The site on this target, a DUF4440 domain-containing protein from an unclassified Pseudomonas, posed a mixed chemical problem. Valine, isoleucine, methionine and proline side chains lay across its strands and loops, interspersed with polar and charged groups. A binder had to cover the oily surface while leaving those groups a partner or access to water. Nothing here was tested at the bench, and all structures and changes in binding are model predictions.

Target sequence: MLRSIGLALLVAGGLVSTAWANSDEEQILTLEQQWVDASAKGDSAFIRHLLDDAFVNINVQGVIRDKSTVLSARPLPAGASQTLSGLIVRLHGDMAVVTGTNTVHMDISASPVAVVFTDVYSKHNGQWHAISSQETIRP

Starting sequence of the 93-residue minibinder: DALRFLLNLLADPGFSPEEKMEITAAMVIALTDPEFRREFRRVFRELLRKYRRSKDPEERARLKKKLRILRSIKKAHRYLFGDDDDDDDEEED

Computed backbone of the complex, before any changes:
Amino acid sequence: MLRSIGLALLVAGGLVSTAWANSDEEQILTLEQQWVDASAKGDSAFIRHLLDDAFVNINVQGVIRDKSTVLSARPLPAGASQTLSGLIVRLHGDMAVVTGTNTVHMDISASPVAVVFTDVYSKHNGQWHAISSQETIRP
Amino acid sequence: DALRFLLNLLADPGFSPEEKMEITAAMVIALTDPEFRREFRRVFRELLRKYRRSKDPEERARLKKKLRILRSIKKAHRYLFGDDDDDDDEEED
Repeated sequence: MLRSIGLALLVAGGLVSTAWANSDEEQILTLEQQWVDASAKGDSAFIRHLLDDAFVNINVQGVIRDKSTVLSARPLPAGASQTLSGLIVRLHGDMAVVTGTNTVHMDISASPVAVVFTDVYSKHNGQWHAISSQETIRP
Repeated sequence: DALRFLLNLLADPGFSPEEKMEITAAMVIALTDPEFRREFRRVFRELLRKYRRSKDPEERARLKKKLRILRSIKKAHRYLFGDDDDDDDEEED
């Protein structure tokens, strides 16, 4: 974690240790994996909490979908899997832009499909929420 | 025909995985086109009929692999494009 310089505060005459939770980058990477897992099993409660109320997605067909539409999307079929790779988190204050690849395997005996995406997060009350997502099939 | 040729490449364990991914992506996208969907369904039904009639275990295995590939492409299209054209009655045995 290139930006994971821990904050330590030392005070004369005593030690004040500030132990931090996972960095913002680590939190967002965890949320990306949790999002994929939740989508796969149809865990709408987690996704509802993760997505900002004004969330918008642009799917691989170029269709703009709001939060309610994304929450009602079909789960990943049984036997299929998704693998995230190449995740890059770019932080700017309480905003983050994530790019990466989601490799979708519908059947182990068949070739996967790679989906390249951009996700945008914002932080409210110490918690990150997704505010936008866009997907494209990589040929 | 071209679809059967490409399917043979996808089923060939010696054919390049990278090129298989390219062909797979192209077929998943092509399922947005009604003409390609009709051809895709026609080929699937032909292979399914051959599979159900075959008594040769090796032929059945080859046909089953091709059917799984086509079903995978259809499932990926449905999941990624959100298209709800229901073809579930064509599931393999």

At the outset, the binder's fourth helix set Y79, L80 and F81 against the target, while its second helix added contacts through M21, E22 and I29. Binder R68 and D84 formed salt bridges with target D107 and R74, respectively.

The first step, R78N in the fourth helix, left computed binding essentially unchanged. The arginine had rested against target R74, close to a like charge, whereas the asparagine made no lasting contact. Relief of repulsion may have offset the lost packing. The starting sequence remained the working design.

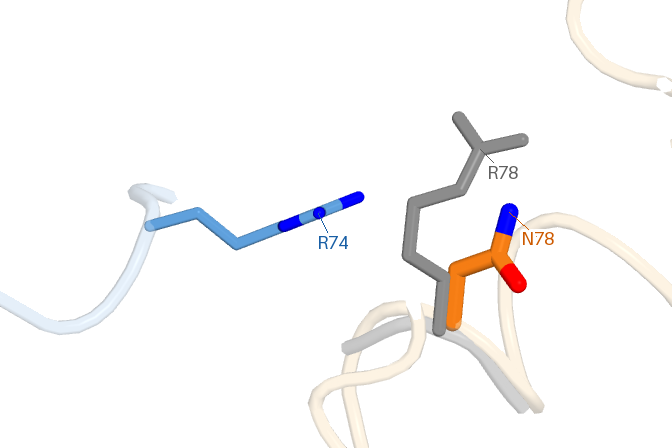
R78N beside target R74, with the old side chain gray, the new one orange and target residues blue. Dashes in these pictures mark polar contacts in a single prediction; the text goes by what most predictions agree on, which may be fewer bonds.

A25Y, in the second helix, brought a large predicted loss. The alanine had only grazed target I137, R138 and P139, and with tyrosine the binder could not be placed reliably. The gap was probably too narrow for an aromatic ring, and alanine stayed.

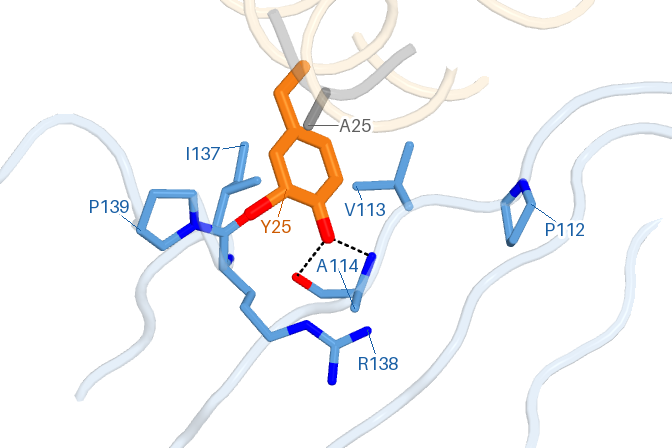
A25Y with target P112, V113, A114 and I137 through P139.

With G82D, in the loop after the fourth helix, computed binding went up. The glycine had made no regular contact, but the aspartate formed a salt bridge with R65 on a target strand. That charge pairing apparently outweighed a loss of packing between binder Y79 and target Q82, whose hydrogen bond survived. The edit entered the working design.

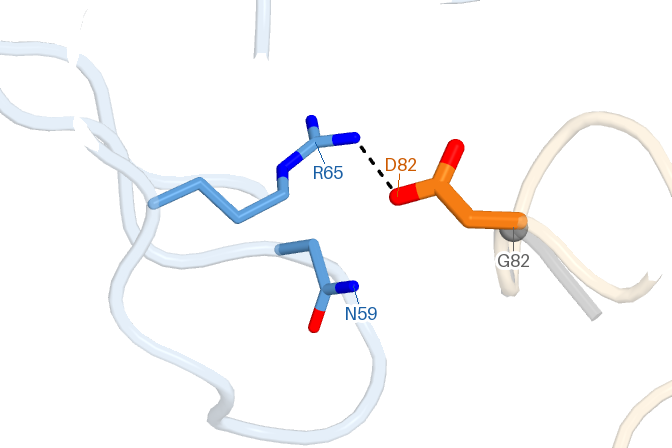
G82D with target N59 and R65.

Next came L80M, and computed binding went down. The leucine had sat against target V113, V115 and I137, and methionine kept these while also reaching V104. Meanwhile binder Y79 picked up target P77 but lost its hydrogen bond to target Q82. That shift, or the cost of ordering a more flexible side chain, may have cancelled the extra reach. Leucine was retained.

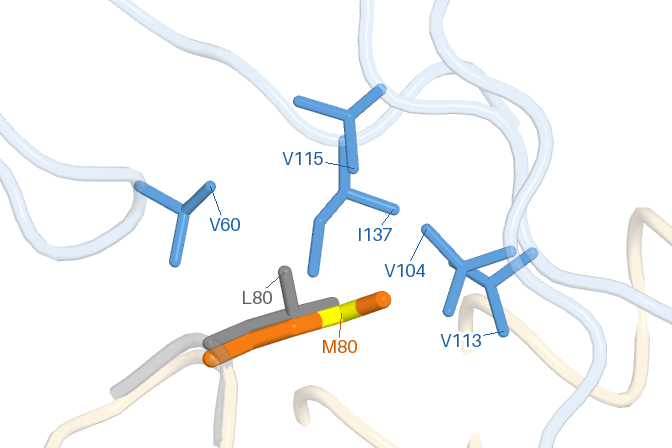
L80M with target V60, V104, V113, V115 and I137.

Y79W gave a large predicted loss. The tyrosine had nestled against target P75, L76 and M106 and hydrogen-bonded to target Q82, while the tryptophan variant had no dependable binding geometry. A wider ring without the hydroxyl presumably fitted poorly between these loops, and the edit was dropped.

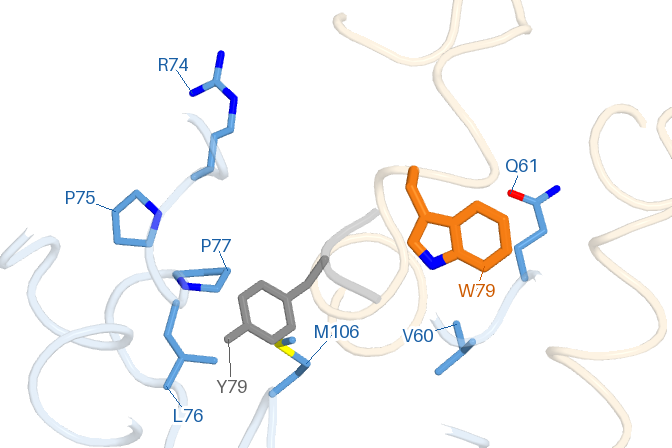
Y79W overlaid on the earlier pose, with target R74 through P77 and M106.

For E22V/R68E, computed binding fell steeply. Binder E22 had only skimmed target P139, but R68, in the fourth helix, had held a salt bridge to target D107 and a hydrogen bond to S109. The variant's placement was uncertain. Facing an aspartate with a glutamate was a plausible cause, though the two edits were not separated. Neither was kept.

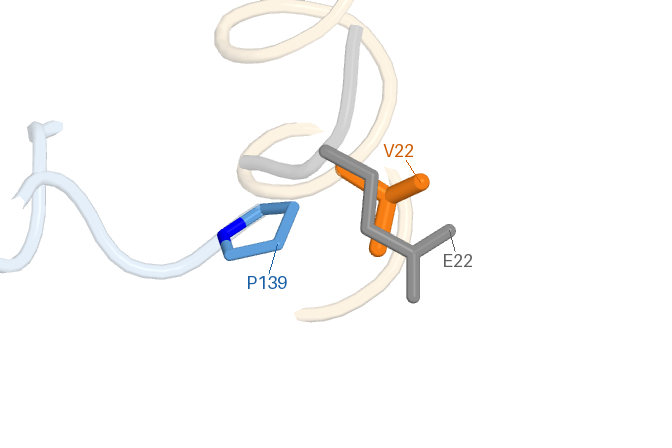
E22V overlaid on the earlier pose, with target P139.

K20S/I29V, both in the second helix, produced a predicted loss and was set aside. Serine brushed target S111 much as lysine had, while the shorter valine kept only a faint touch of the isoleucine's packing against target I137. Thinner hydrophobic cover could explain the result, but a share from K20S could not be excluded.

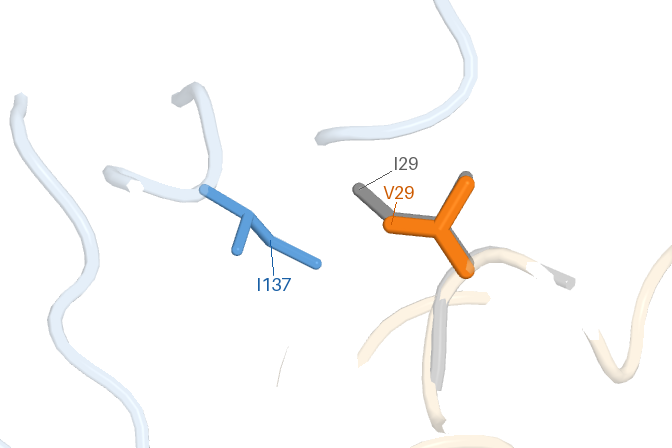
I29V with target I137.

The step M21G/I69T/D84N sent computed binding far down. Binder M21 had lain against target P112, I69 had lightly met A110, and D84 had paired with R74. The edits removed a hydrophobic side chain, put a helix-weakening glycine in its place, made another position more polar and neutralized a charge. No reliable complex emerged, the cause could not be apportioned, and all were discarded.

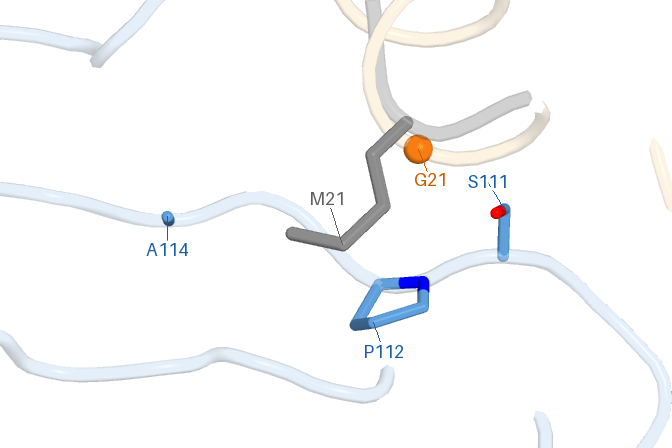
M21G overlaid on the earlier pose, with target S111, P112 and A114.

A25Q/R68E/Y79M also ended in a large predicted loss, without a trustworthy arrangement of the chains. Glutamine added bulk where alanine had sat near target I137, glutamate reversed the charge facing target D107, and methionine removed the ring and hydroxyl that had met target L76, M106 and Q82. Any of these could have mattered. The working design stayed as it was.

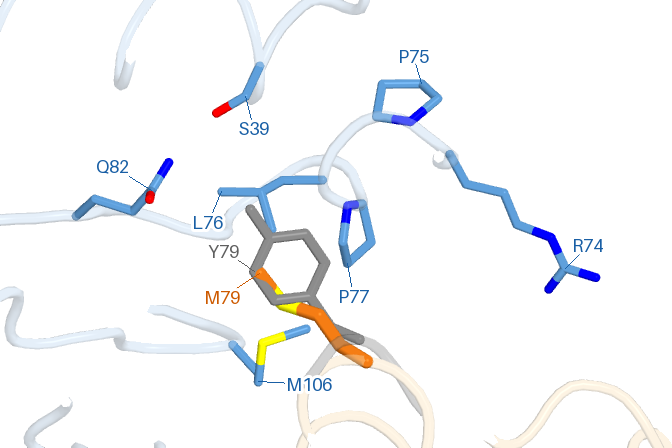
Y79M with target R74 through P77, Q82 and M106.

After F81N, at the end of the fourth helix, computed binding went down. The phenylalanine had covered target V60, Q61 and I137, and asparagine held on to Q61 alone. Binder Y79 regained its packing against target Q82, but this apparently did not repay the lost hydrophobic contact. Phenylalanine remained.

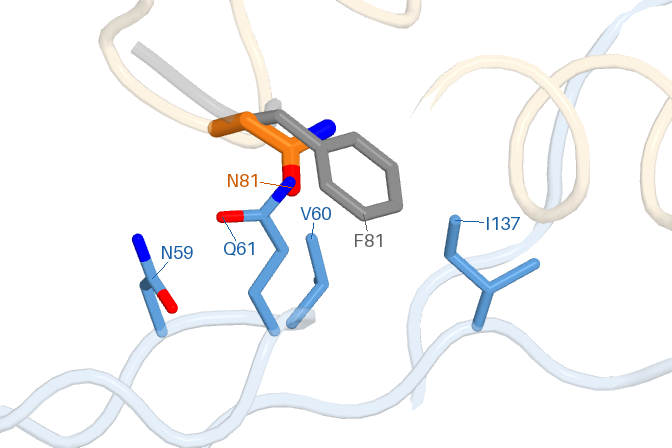
F81N with target N59, V60, Q61 and I137.

K20N/L80E/F81I carried a heavy predicted loss and was not adopted. Binder K20 had been marginal to target S111, whereas L80 and F81 had together covered the patch around target I137. The variant found no well-defined position. A carboxylate among valines would be costly to strip of water, and isoleucine lacks a flat ring, but no edit was isolated.

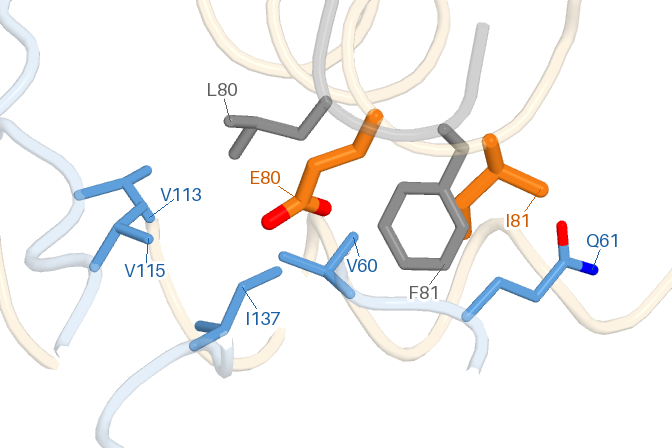
L80E/F81I overlaid on the earlier pose, with target V60, Q61, V113, V115 and I137.

With K20V alone, computed binding dropped sharply. The lysine had done no more than graze target S111, yet the valine variant could not be positioned with any certainty. The contacts did not explain this. Valine's weaker preference for helices was one possibility, and lysine was kept.

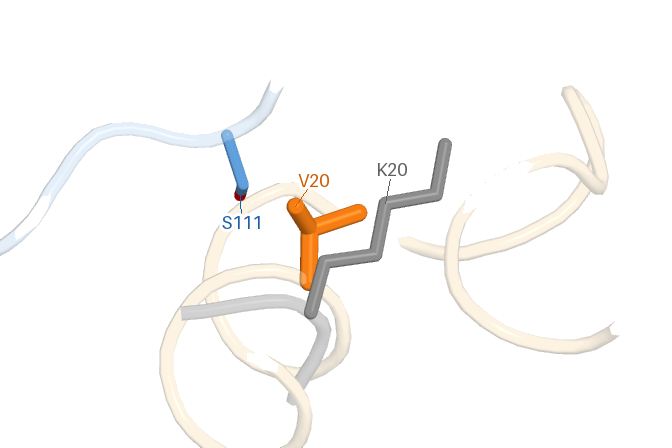
K20V overlaid on the earlier pose, with target S111.

F81Q resulted in a large predicted loss. Glutamine kept the phenylalanine's contacts with target V60 and Q61 and added a hydrogen bond to Q61, but no longer reached I137. Elsewhere, binder T32, K75 and Y79 gained packing against target Q61, P77 and Q82, respectively. Both amides tried here gave up I137, suggesting that hydrophobic cover mattered more than added contacts, although why glutamine fared worse than asparagine was unclear. The edit was rejected.

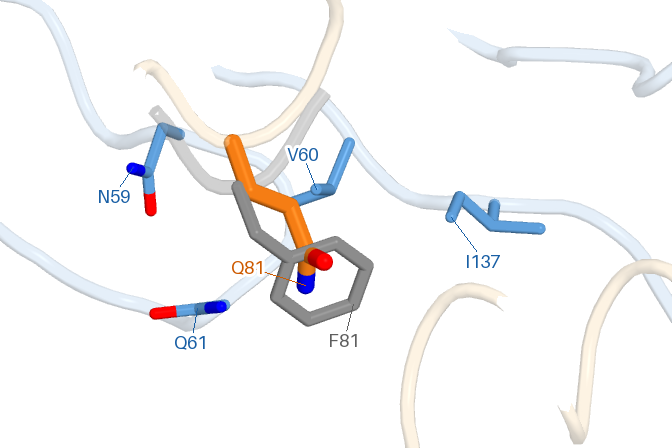
F81Q with target N59, V60, Q61 and I137.

Computed binding went far down for R68I/L80E, which was likewise left behind. Isoleucine could not reproduce the arginine's polar bonds to target D107 and S109, and glutamate again put charge where leucine had met target V113, V115 and I137. The geometry was unresolved, and either edit might have been responsible.

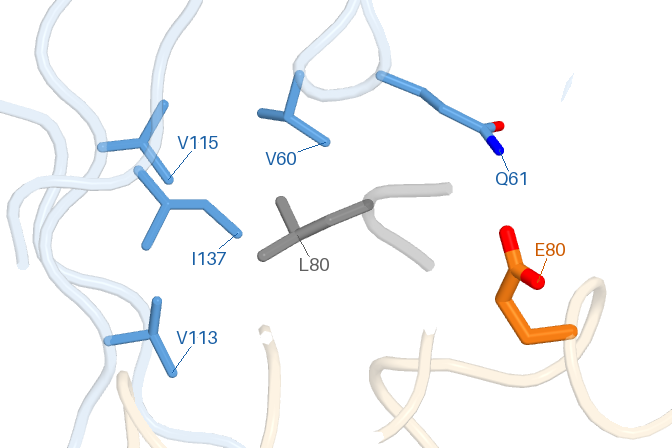
L80E overlaid on the earlier pose, with target V60, Q61, V113, V115 and I137.

A76M/R78N, both in the fourth helix, yielded a predicted gain. The alanine had reached only target M106, while methionine extended to V104, P112 and V113 as well. Position 78 had no persistent contact before or after, and binder D82 gained a hydrogen bond to target N59. Since R78N alone had been neutral in the starting sequence, the likelier source was methionine filling spare hydrophobic space. Both edits joined the working design.

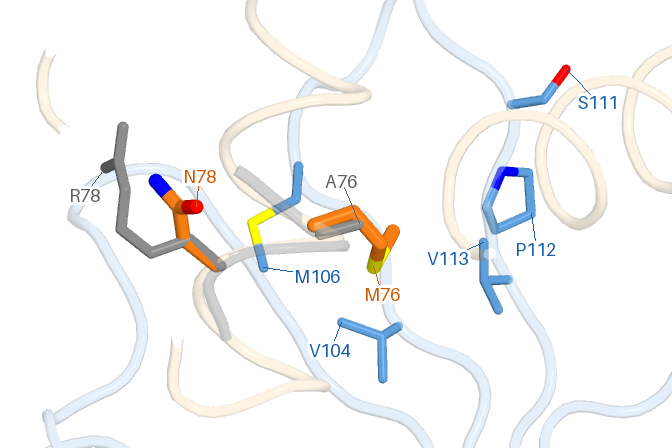
A76M/R78N with target V104, M106, S111, P112 and V113.

Under R4A/S72A/D83E, computed binding went up. Binder position 4, in the first helix, and position 83, in the loop, stayed out of regular contact with the target. At position 72 in the fourth helix, alanine skimmed target M106, D107 and A110 as serine had. Binder R68 gained packing against target D107 and S109, as did binder D82 against target R65. Alanine may have steadied the helix, but the effect looked indirect and could not be assigned to one edit. All three were carried forward.

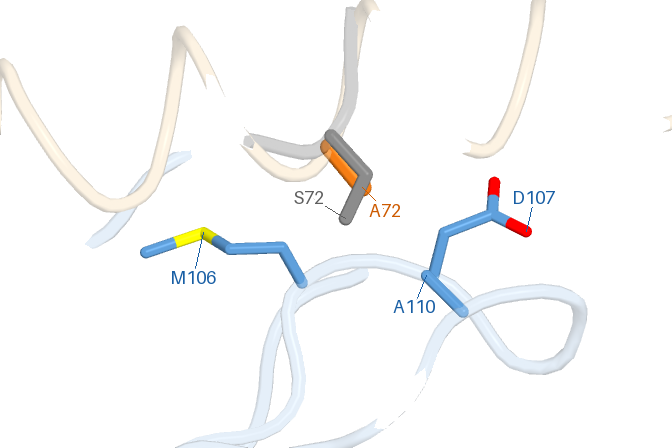
S72A with target M106, D107 and A110.

That working design was the best of the run, combining R4A/S72A/A76M/R78N/G82D/D83E. Its computed binding was far above that of the start, and its interface was modelled with confidence.

Final sequence: DALAFLLNLLADPGFSPEEKMEITAAMVIALTDPEFRREFRRVFRELLRKYRRSKDPEERARLKKKLRILRAIKKMHNYLFDEDDDDDDEEED

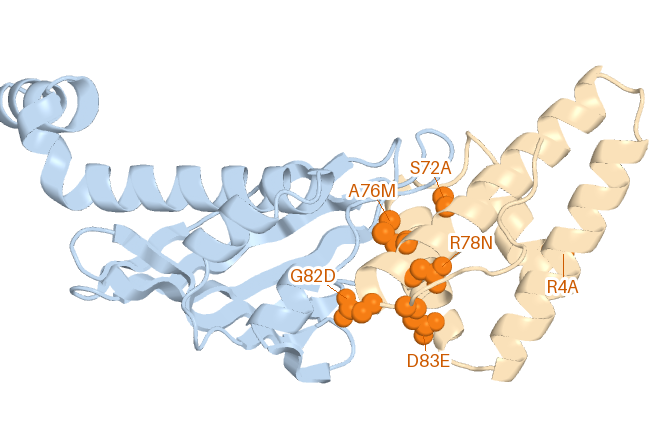
The final complex, with the target pale blue, the binder pale orange and side chains that differ from the start as orange spheres.

The predictions favored a hydrophobic face on the binder's fourth helix. It comprised methionine at 76 against target V104, M106 and V113, tyrosine at 79 against L76, P77 and M106, leucine at 80 against V115 and I137, and phenylalanine at 81 against V60, Q61 and I137. Binder M21 and I29 extended that cover to target P112 and I137. Around it, the predictions favored complementary charges, most clearly aspartate at binder 82 for target R65. Binder R68 for target D107 and binder D84 for target R74 fitted the same pattern, though both were changed only alongside other edits.

The edits to avoid, on predicted binding, were a bulky ring at binder 25, valine at 20, tryptophan at 79, methionine at 80 and amides at 81. Acidic side chains at 68 or 80 were also suspect, on the weaker evidence of combined edits.